# Mutating a minibinder against a Vibrionales YafO toxin

The target was a type II toxin-antitoxin system YafO family toxin from Vibrionales.

Target sequence: MHQISFSPRFEKEVESLGHSLDAVKVHLELHLDAIGTGEMPVPYLGKTDAFHFPQAVVDADLSKIHVFDPTCTNFTKADQDSWKSATNLRGRTSDTYLVYTKDYFNEHHCYFVGMISPAHTKCDVRKSGMSWFGPLVDEANKFNGIQ

Starting binder: MESEEEKDERLIAHLVKVLKNPSDQMLRIFKEIVPGNTKYKKLFKEAAKKVGNPDIYNIVKRKL

Here is the predicted structure of the unmutated complex.
């Protein structure tokens, strides 16, 4: 059973969207517990993977959850239709990510550090350097006692 | 082996939790997604009844 905690940045981002922190915590617990079971209990949460680059992001153990975000211009109607009809989480892809790290000693404790949207451009270090990842890496490393 | 009915009941129980105190923005997101997914169309009706929130139930009922 997963345990969810939020950085101050992530709390602000959730609240700015008008969502309840308590509700989102329940949704994230249900989603993470369902990975690998074939169930999709939370309609707006999707594909969930670790980042594979750049190395600082990998070293911080950052992972992402794709979110159904119709306000994201890169998330087209065709992308939205594909999300709606997907039969598994891997088919739910978008350009808005919730970013989290895992507690080094308790991999079921997930600490959410921020959101990234639009993700493909902001996560492209050739275009953005570390300007979008940097604060999230710093927060994850502080959580796990790595400076 | 778990039956189809048992799987549906478990998912309904999860959807009841998902539908507790949704924001207006969350309800708009559900309105976009649920009609486009056959499994959710059926099971969201059942979950919405159990939650007892008439706004959620009316949205699901009208779109299905």
């Amino acid at each position: 059973m997963h345990q969810i905690s939020f950085s101050p940045r992530f709390e602000k981002e959730v609240e700015s969207l008008g969502h309840s922190l308590d509700a989102v915590k329940v949704h994230l617990e249900l989603h993470l517990d369902a990975i690998g079971t074939g169930e999709m209990p939370v309609p707006y949460l999707g594909k969930t993977d670790a980042f594979h680059f750049p190395q600082a992001v990998v070293d911080a153990d950052l992972s992402k959850i794709h979110v159904f975000d119709p306000t994201c211009t890169n998330f087209t109607k065709a992308d939205q239709d594909s999300w709606k009809s997907a039969t598994n989480l891997r088919g739910r892809t978008s350009d808005t990510y919730l970013v989290y790290t895992k507690d080094y000693f308790n991999e079921h404790h997930c600490y959410f550090v921020g959101m990234i949207s639009p993700a493909h451009t902001k996560c492209d270090v050739r275009k953005s350097g570390m300007s979008w990842f940097g604060p999230l890496v710093d927060e994850a490393n502080k959580f796990n006692g790595i400076q | 082996m778990e039956s189809e009915e048992e799987k549906d009941e478990r998912l309904i129980a999860h959807l009841v939790k998902v539908l507790k105190n949704p924001s207006d923005q969350m309800l708009r997101i559900f309105k976009e997604i649920v009609p486009g997914n056959t499994k959710y169309k059926k099971l969201f009706k059942e979950a919405a009844k159990k939650v007892g929130n008439p706004d959620i139930y009316n949205i699901v009922k009208r779109k299905l």

All structures and affinity changes described here came from computational prediction, and none was measured at the bench.

## Helix 2 and its neighbours

The first mutant carried Ile29→Leu in the binder's helix 2, and predicted affinity rose. Isoleucine had only grazed the target's Tyr44 and Phe68, whereas leucine packed against both. Moving the branch one carbon outward probably let the side chain reach the rings. Nearby, the binder's Ser23 and Gln25 picked up contacts with the target's Gly18. This mutant became the reference.

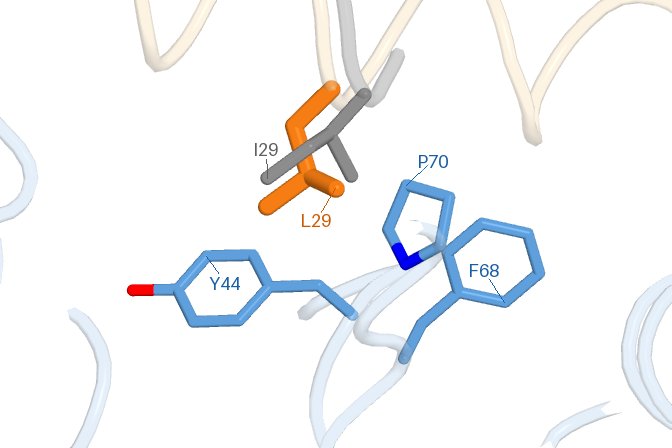
Ile29→Leu beside the target's Tyr44, Phe68 and Pro70, with the old side chain gray, the new one orange and target residues blue. The close-ups each come from a single predicted structure, whose polar contacts are dashed; the text goes by what most predictions agree on, which may be fewer bonds.

Val18→Ile, Phe30→Gln and Glu32→Asp came together, and predicted affinity fell sharply. No reliable pose emerged. In the reference, Val18 lay against the target's His27, Phe30 against its Pro43 and Tyr44, and Glu32 against its Phe68. With all three changed, the loss could not be assigned to any one.

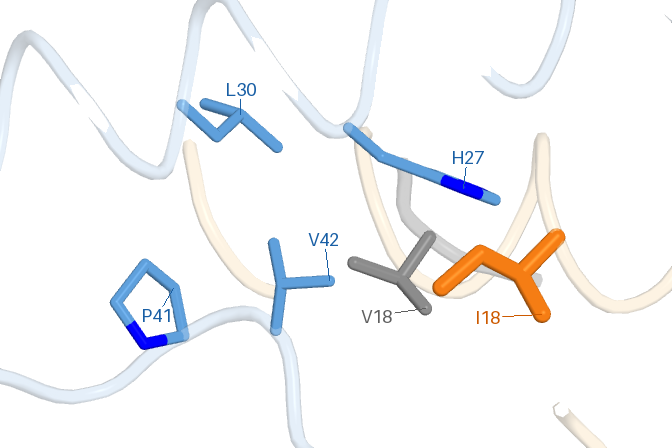
Val18→Ile near the target's His27, Leu30, Pro41 and Val42.

Phe30→Gln was then made alone, with a steep fall in predicted affinity. Again the binder could not be placed with confidence, so this mutation was enough to account for the previous result. A flexible, polar amide is presumably a poor substitute for a phenyl ring against the target's Pro43 and Tyr44.

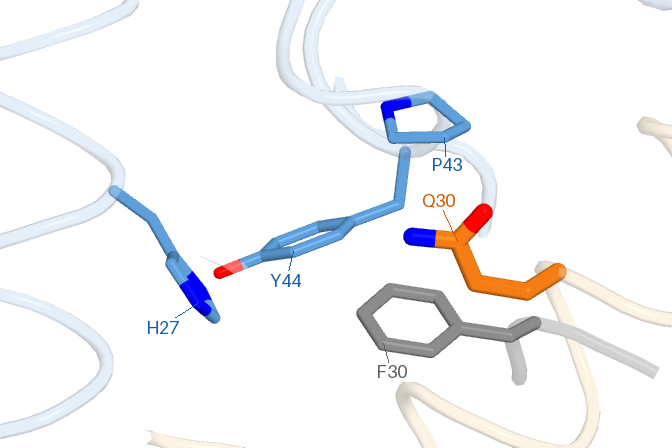
Phe30→Gln with the target's His27, Pro43 and Tyr44.

## The loop after helix 2 and the flanking helices

With Tyr40→Lys, predicted affinity dropped a long way. The tyrosine had packed on the target's Pro43 and Arg92, and hydrogen-bonded to that arginine and to the backbone of the target's Met40. Lysine merely brushed the target's Glu39, and the binder's Asn37 lost its bond to the backbone of target Lys84. A charge evidently could not replace a ring that both packed and made hydrogen bonds.

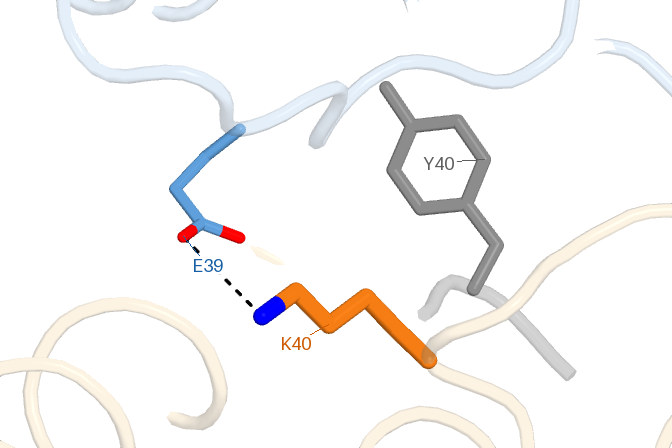
Tyr40→Lys near the target's Glu39, with the old binder laid onto the new pose.

The next mutant combined His14→Ile, Phe30→Gln and Asp55→Gln, and predicted affinity fell heavily. There was no trustworthy pose. His14 had touched the target's Leu30, Pro41 and Glu39, while Asp55, in helix 4, had no steady partner. Because Phe30→Gln did as much damage alone, little could be learned about the other two.

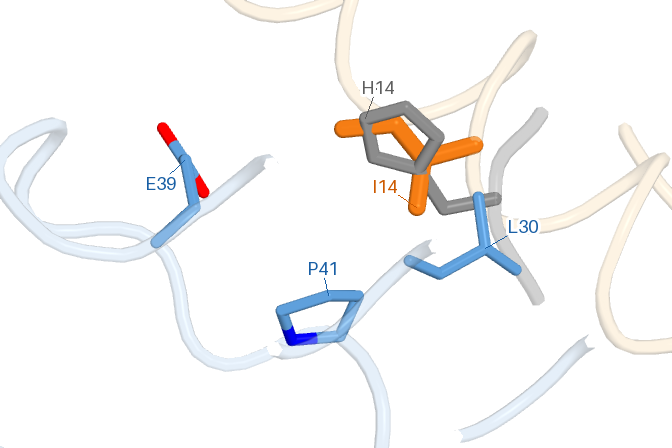
His14→Ile with the target's Leu30, Glu39 and Pro41.

For Arg10→Tyr, Phe30→Ala and Glu32→Arg together, the fall in predicted affinity was large, and the pose became uncertain. The mutations removed Arg10's salt bridge to the target's Glu39, stripped the ring from position 30 and reversed a charge beside the target's Phe68. Any of these could have contributed.

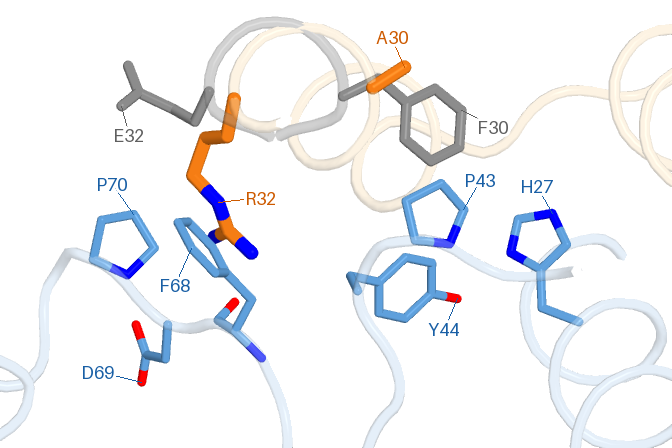
Glu32→Arg and Phe30→Ala laid onto the earlier design's pose, with target residues including Pro43, Tyr44 and Phe68.

Tyr40→Glu sent predicted affinity far down and left no dependable pose. A carboxylate might in principle have paired with the target's Arg92, but it offered neither the tyrosine's flat surface nor its hydrogen-bond donor. Neither charge had stood in for the phenol.

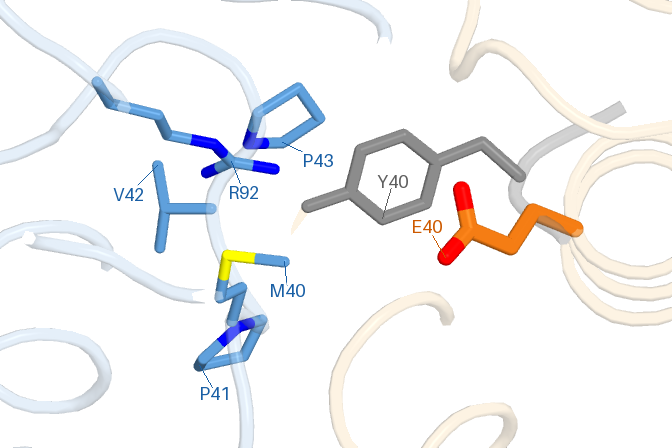
Tyr40→Glu laid onto the earlier design's pose, among the target's Met40, Pro41, Val42, Pro43 and Arg92.

## The loop before helix 2

Ser23→Ala lowered predicted affinity greatly. The serine had hydrogen-bonded to the backbone of the target's Gly18, and without its hydroxyl no convincing pose was found. That was a big effect for one oxygen atom, so the serine may also have helped shape the binder's turn into helix 2.

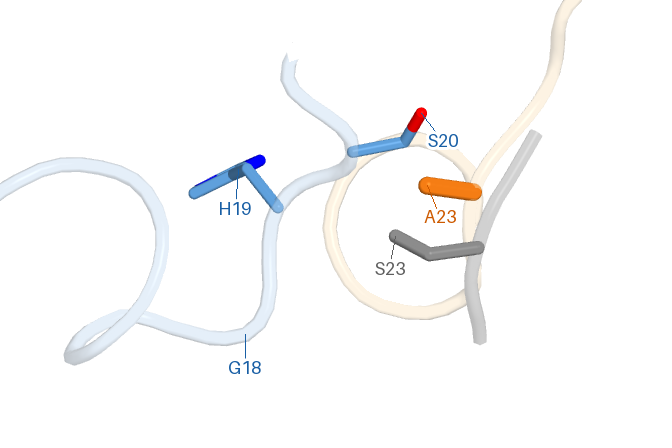
Ser23→Ala beside the target's Gly18, His19 and Ser20.

## Around the target's Pro41 and Pro43

After Phe30→Met, predicted affinity fell steeply. Methionine made only glancing contact with the target's His27 and Tyr44, and the phenylalanine's packing on target Pro43 was gone. Hydrophobicity alone seemed insufficient here, and the breadth and rigidity of the ring probably mattered.

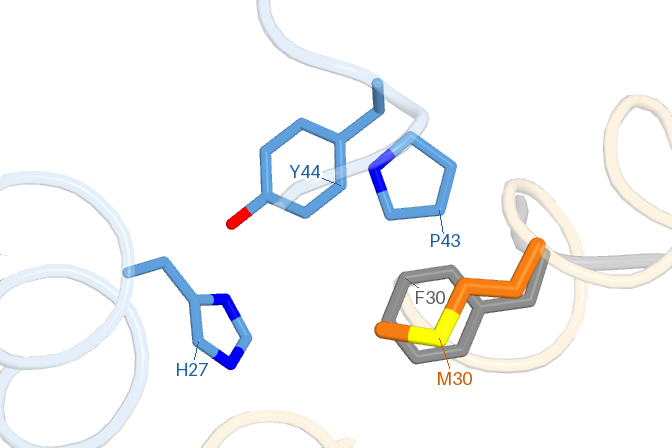
Phe30→Met with the target's His27, Pro43 and Tyr44.

Leu15→Phe, in helix 1, brought a clear fall in predicted affinity. Locally it looked useful: the ring packed on the target's Pro41, which leucine had scarcely reached, and the binder's Val34 and Tyr40 gained packing too. However, Ser23 and Gln25 let go of the target's Gly18, and Asn37 of the target's Lys84. The extra bulk may have shifted the binder at the expense of its edges.

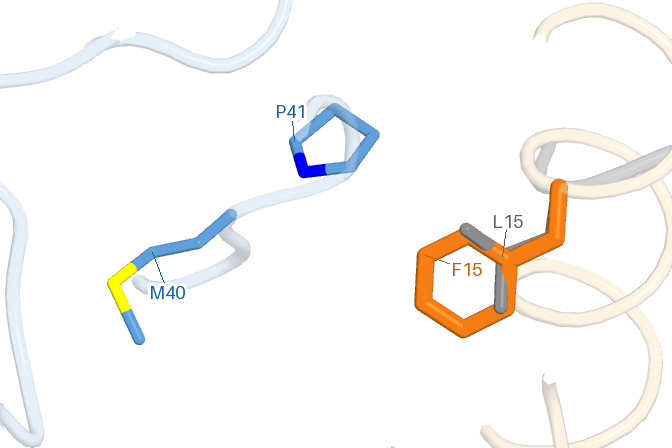
Leu15→Phe next to the target's Met40 and Pro41.

In helix 3, Phe44→Met cut predicted affinity severely. The phenylalanine had rested on the target's Pro43, which methionine hardly touched. Aromatic faces stack well against proline rings, and a thin, flexible chain probably could not reproduce that fit.

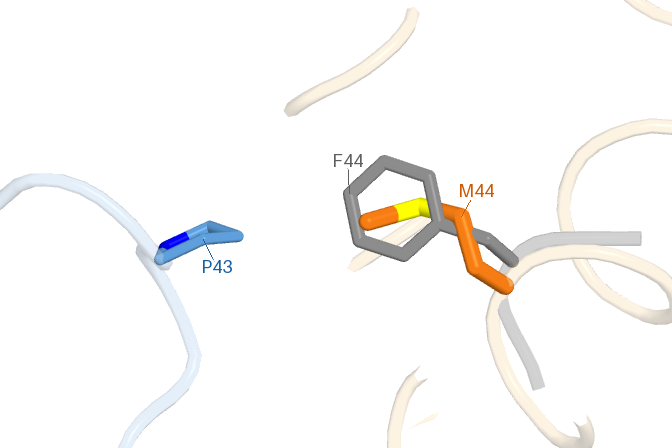
Phe44→Met beside the target's Pro43.

With Val34→Ile, in helix 2, predicted affinity rose. Valine had been almost out of reach of the target's Pro43, and the added carbon appeared to close the gap. The binder's Leu15 and Val18 gained packing on the target's Pro41 and Val42, respectively, and its Lys39 bonded to the backbone of target Gly38. Arg10 and His14 lost some packing and Asn37 its hydrogen bond, but the mutant became the new reference, carrying Leu29 and Ile34.

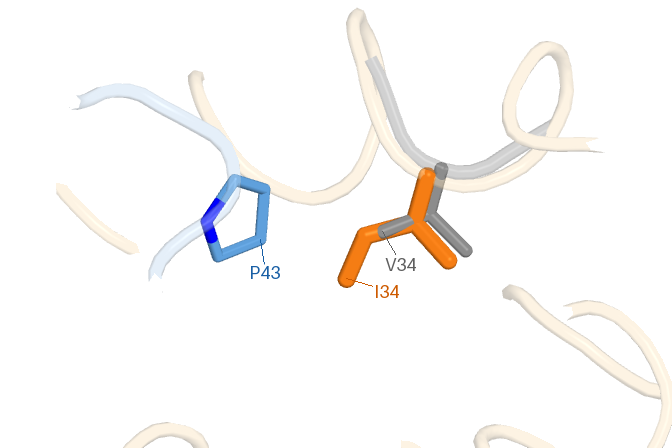
Val34→Ile beside the target's Pro43.

## Helix 1 and the two loops

Lys7→Arg, His14→Ile and Asn37→Glu were introduced together, and predicted affinity went up. Arg7 formed a salt bridge with the target's Glu39, where lysine had made no steady contact, while Arg10 gave up its own. Ile14 kept the histidine's packing on target Leu30 and added target Pro41. Glu37, like the asparagine, only skimmed the target's Lys84 and Arg92.

Elsewhere, the binder's Thr38 made a backbone-to-backbone bond with target Lys84 and its Tyr40 bonded to target Glu39, although Leu11 and Leu29 lost some packing. No single mutation could be credited, and all three were carried into the reference.

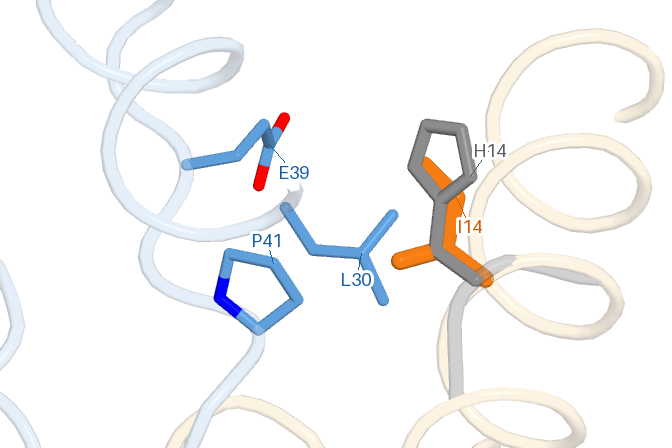
His14→Ile among the target's Leu30, Glu39 and Pro41.

Lys39→His produced a large fall in predicted affinity. This loop lysine had packed on the target's Met40 and Thr87 and hydrogen-bonded to the backbones of its Gly38 and Thr87. Histidine held no steady contact, probably because it lacked the reach and the flexible amine tip.

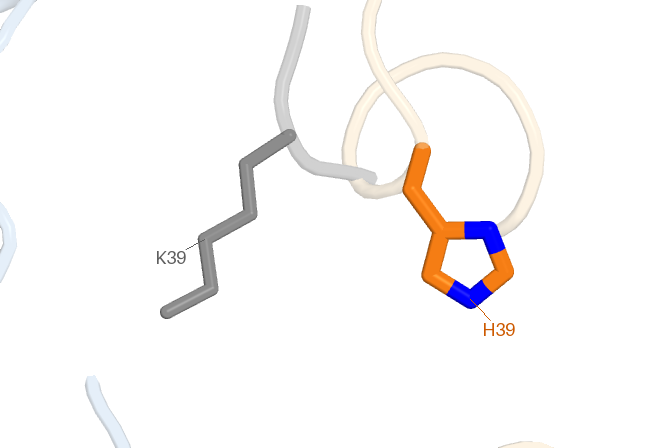
Lys39→His, with the old binder laid onto the new pose and no target residue close enough to be drawn.

When Leu15→Phe, Lys17→Leu and Ser23→Pro were combined, predicted affinity sank far below the reference. Positions 15 and 17 still packed on the target's Pro41 and Leu30. Proline touched target Ser20 but lost the serine's bond to target Gly18, and the binder's Thr38 and Lys39 also lost contacts. Phe15 and removal of the Ser23 hydroxyl had each been costly before, so both were suspects.

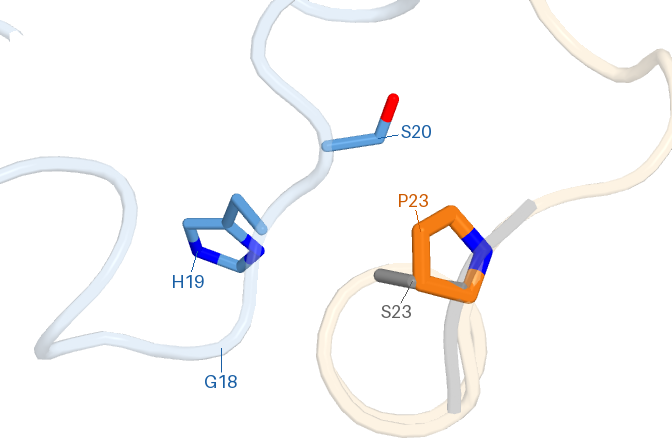
Ser23→Pro beside the target's Gly18, His19 and Ser20.

## Helix 3 and the central contacts

Phe44→Tyr left predicted affinity essentially unchanged, and the reference kept its phenylalanine. Tyrosine touched the target's Pro41 and Pro43 only lightly, so the contacts alone did not explain why it was tolerated. The contrast with methionine suggested that the aromatic ring itself counted, perhaps partly within the binder's own core.

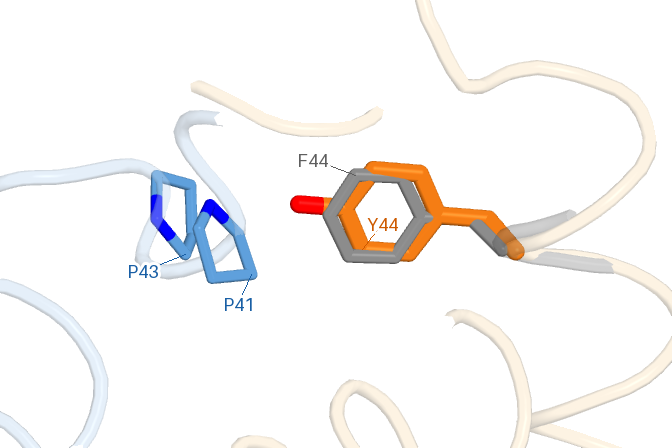
Phe44→Tyr with the target's Pro41 and Pro43.

Glu37→Tyr, Tyr40→Ile and Phe44→Tyr together drove predicted affinity sharply down. The binder adopted a different pose, with Tyr37 making no steady contact, Ile40 on the target's His27, Leu30, Pro41 and Val42, and Tyr44 bonded to that histidine. These contacts belonged to another arrangement and did not add to the old ones. Since Phe44→Tyr was neutral alone, losing Tyr40 was a likely cause, though it was not isolated.

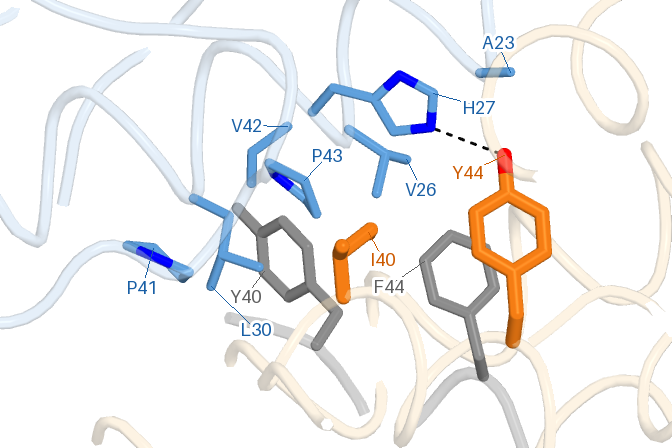
Tyr40→Ile and Phe44→Tyr near target residues including His27, Leu30, Pro41 and Val42, with the old binder laid onto the new pose.

The combination of Val18→Ile, Ser23→Asp and Leu29→Ala gave a deep fall in predicted affinity. Ile18 extended its packing to the target's Leu30 and Pro41, and the binder's Asn21 gained contacts. But Asp23 bonded to target His19 in place of Gly18, Ala29 barely reached target Tyr44, and the binder's Met26, Thr38 and Lys39 lost interactions. The losses apparently outweighed the gains, with no way to apportion them.

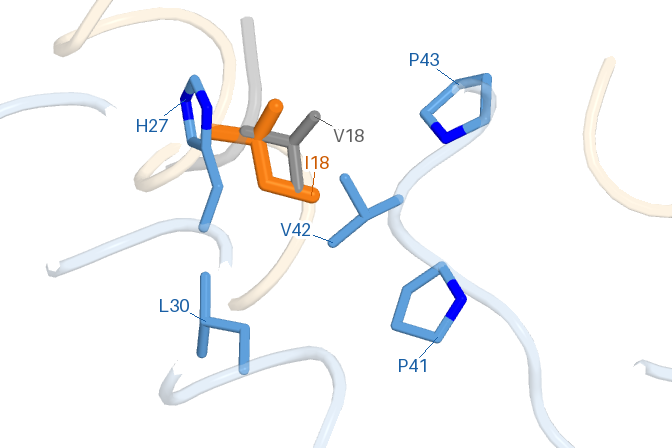
Val18→Ile among the target's His27, Leu30, Pro41, Val42 and Pro43.

With Phe30→Gly, predicted affinity plunged and no credible pose remained. Glycine left nothing to cover the target's Pro43, and it may also have loosened helix 2.

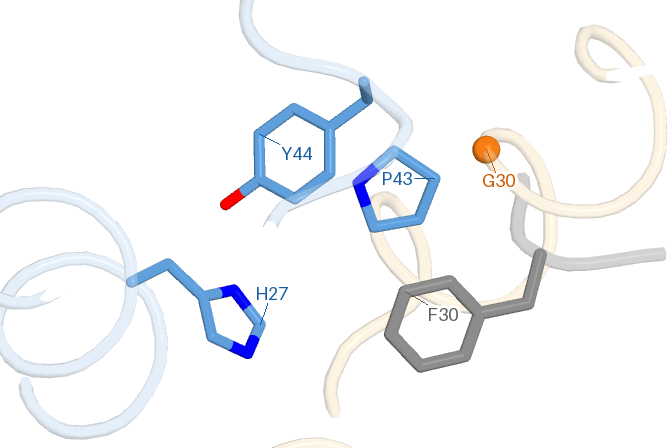
Phe30→Gly laid onto the earlier design's pose, with the target's His27, Pro43 and Tyr44.

## The whole interface

The best design carried Lys7→Arg, His14→Ile, Ile29→Leu, Val34→Ile and Asn37→Glu. Its predicted affinity was far above that of the starting binder, and its interface was modelled with confidence.

Final binder: MESEEERDERLIAILVKVLKNPSDQMLRLFKEIIPGETKYKKLFKEAAKKVGNPDIYNIVKRKL

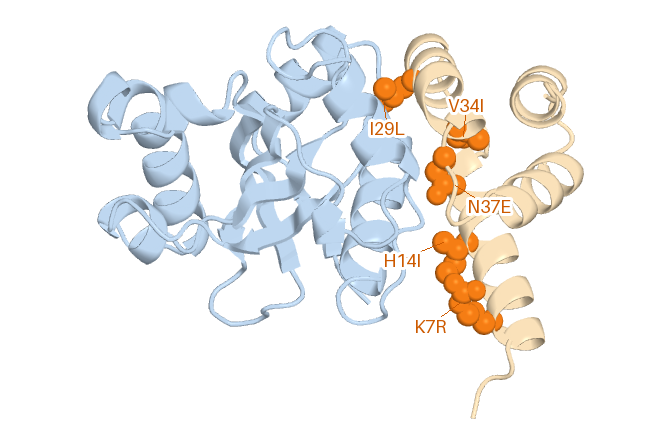
The final complex, with the target pale blue, the binder pale orange and the side chains that differ from the start as orange spheres.

The predictions favored close hydrophobic coverage of the target's loop from Pro41 to Tyr44. On the binder, that meant phenylalanine at 30, an aromatic ring at 44, and well-fitted aliphatic side chains, notably Leu29 and Ile34. The binder's Ile14, Leu15, Val18, Met26 and Ile33 extended this surface, which also covered the target's His27, Leu30 and Phe68.

Around it, the predictions favored specific polar partners: the binder's Ser23 for the backbone of target Gly18, its Lys39 for the backbones of target Gly38 and Thr87, and its Tyr40 for target Glu39 and Met40. A binder arginine paired with target Glu39 in each reference, though its value was never isolated. The changes to avoid were trading the rings at binder positions 30, 40 and 44 for flexible or small side chains, removing the Ser23 hydroxyl, shortening Lys39 and adding bulk at 15.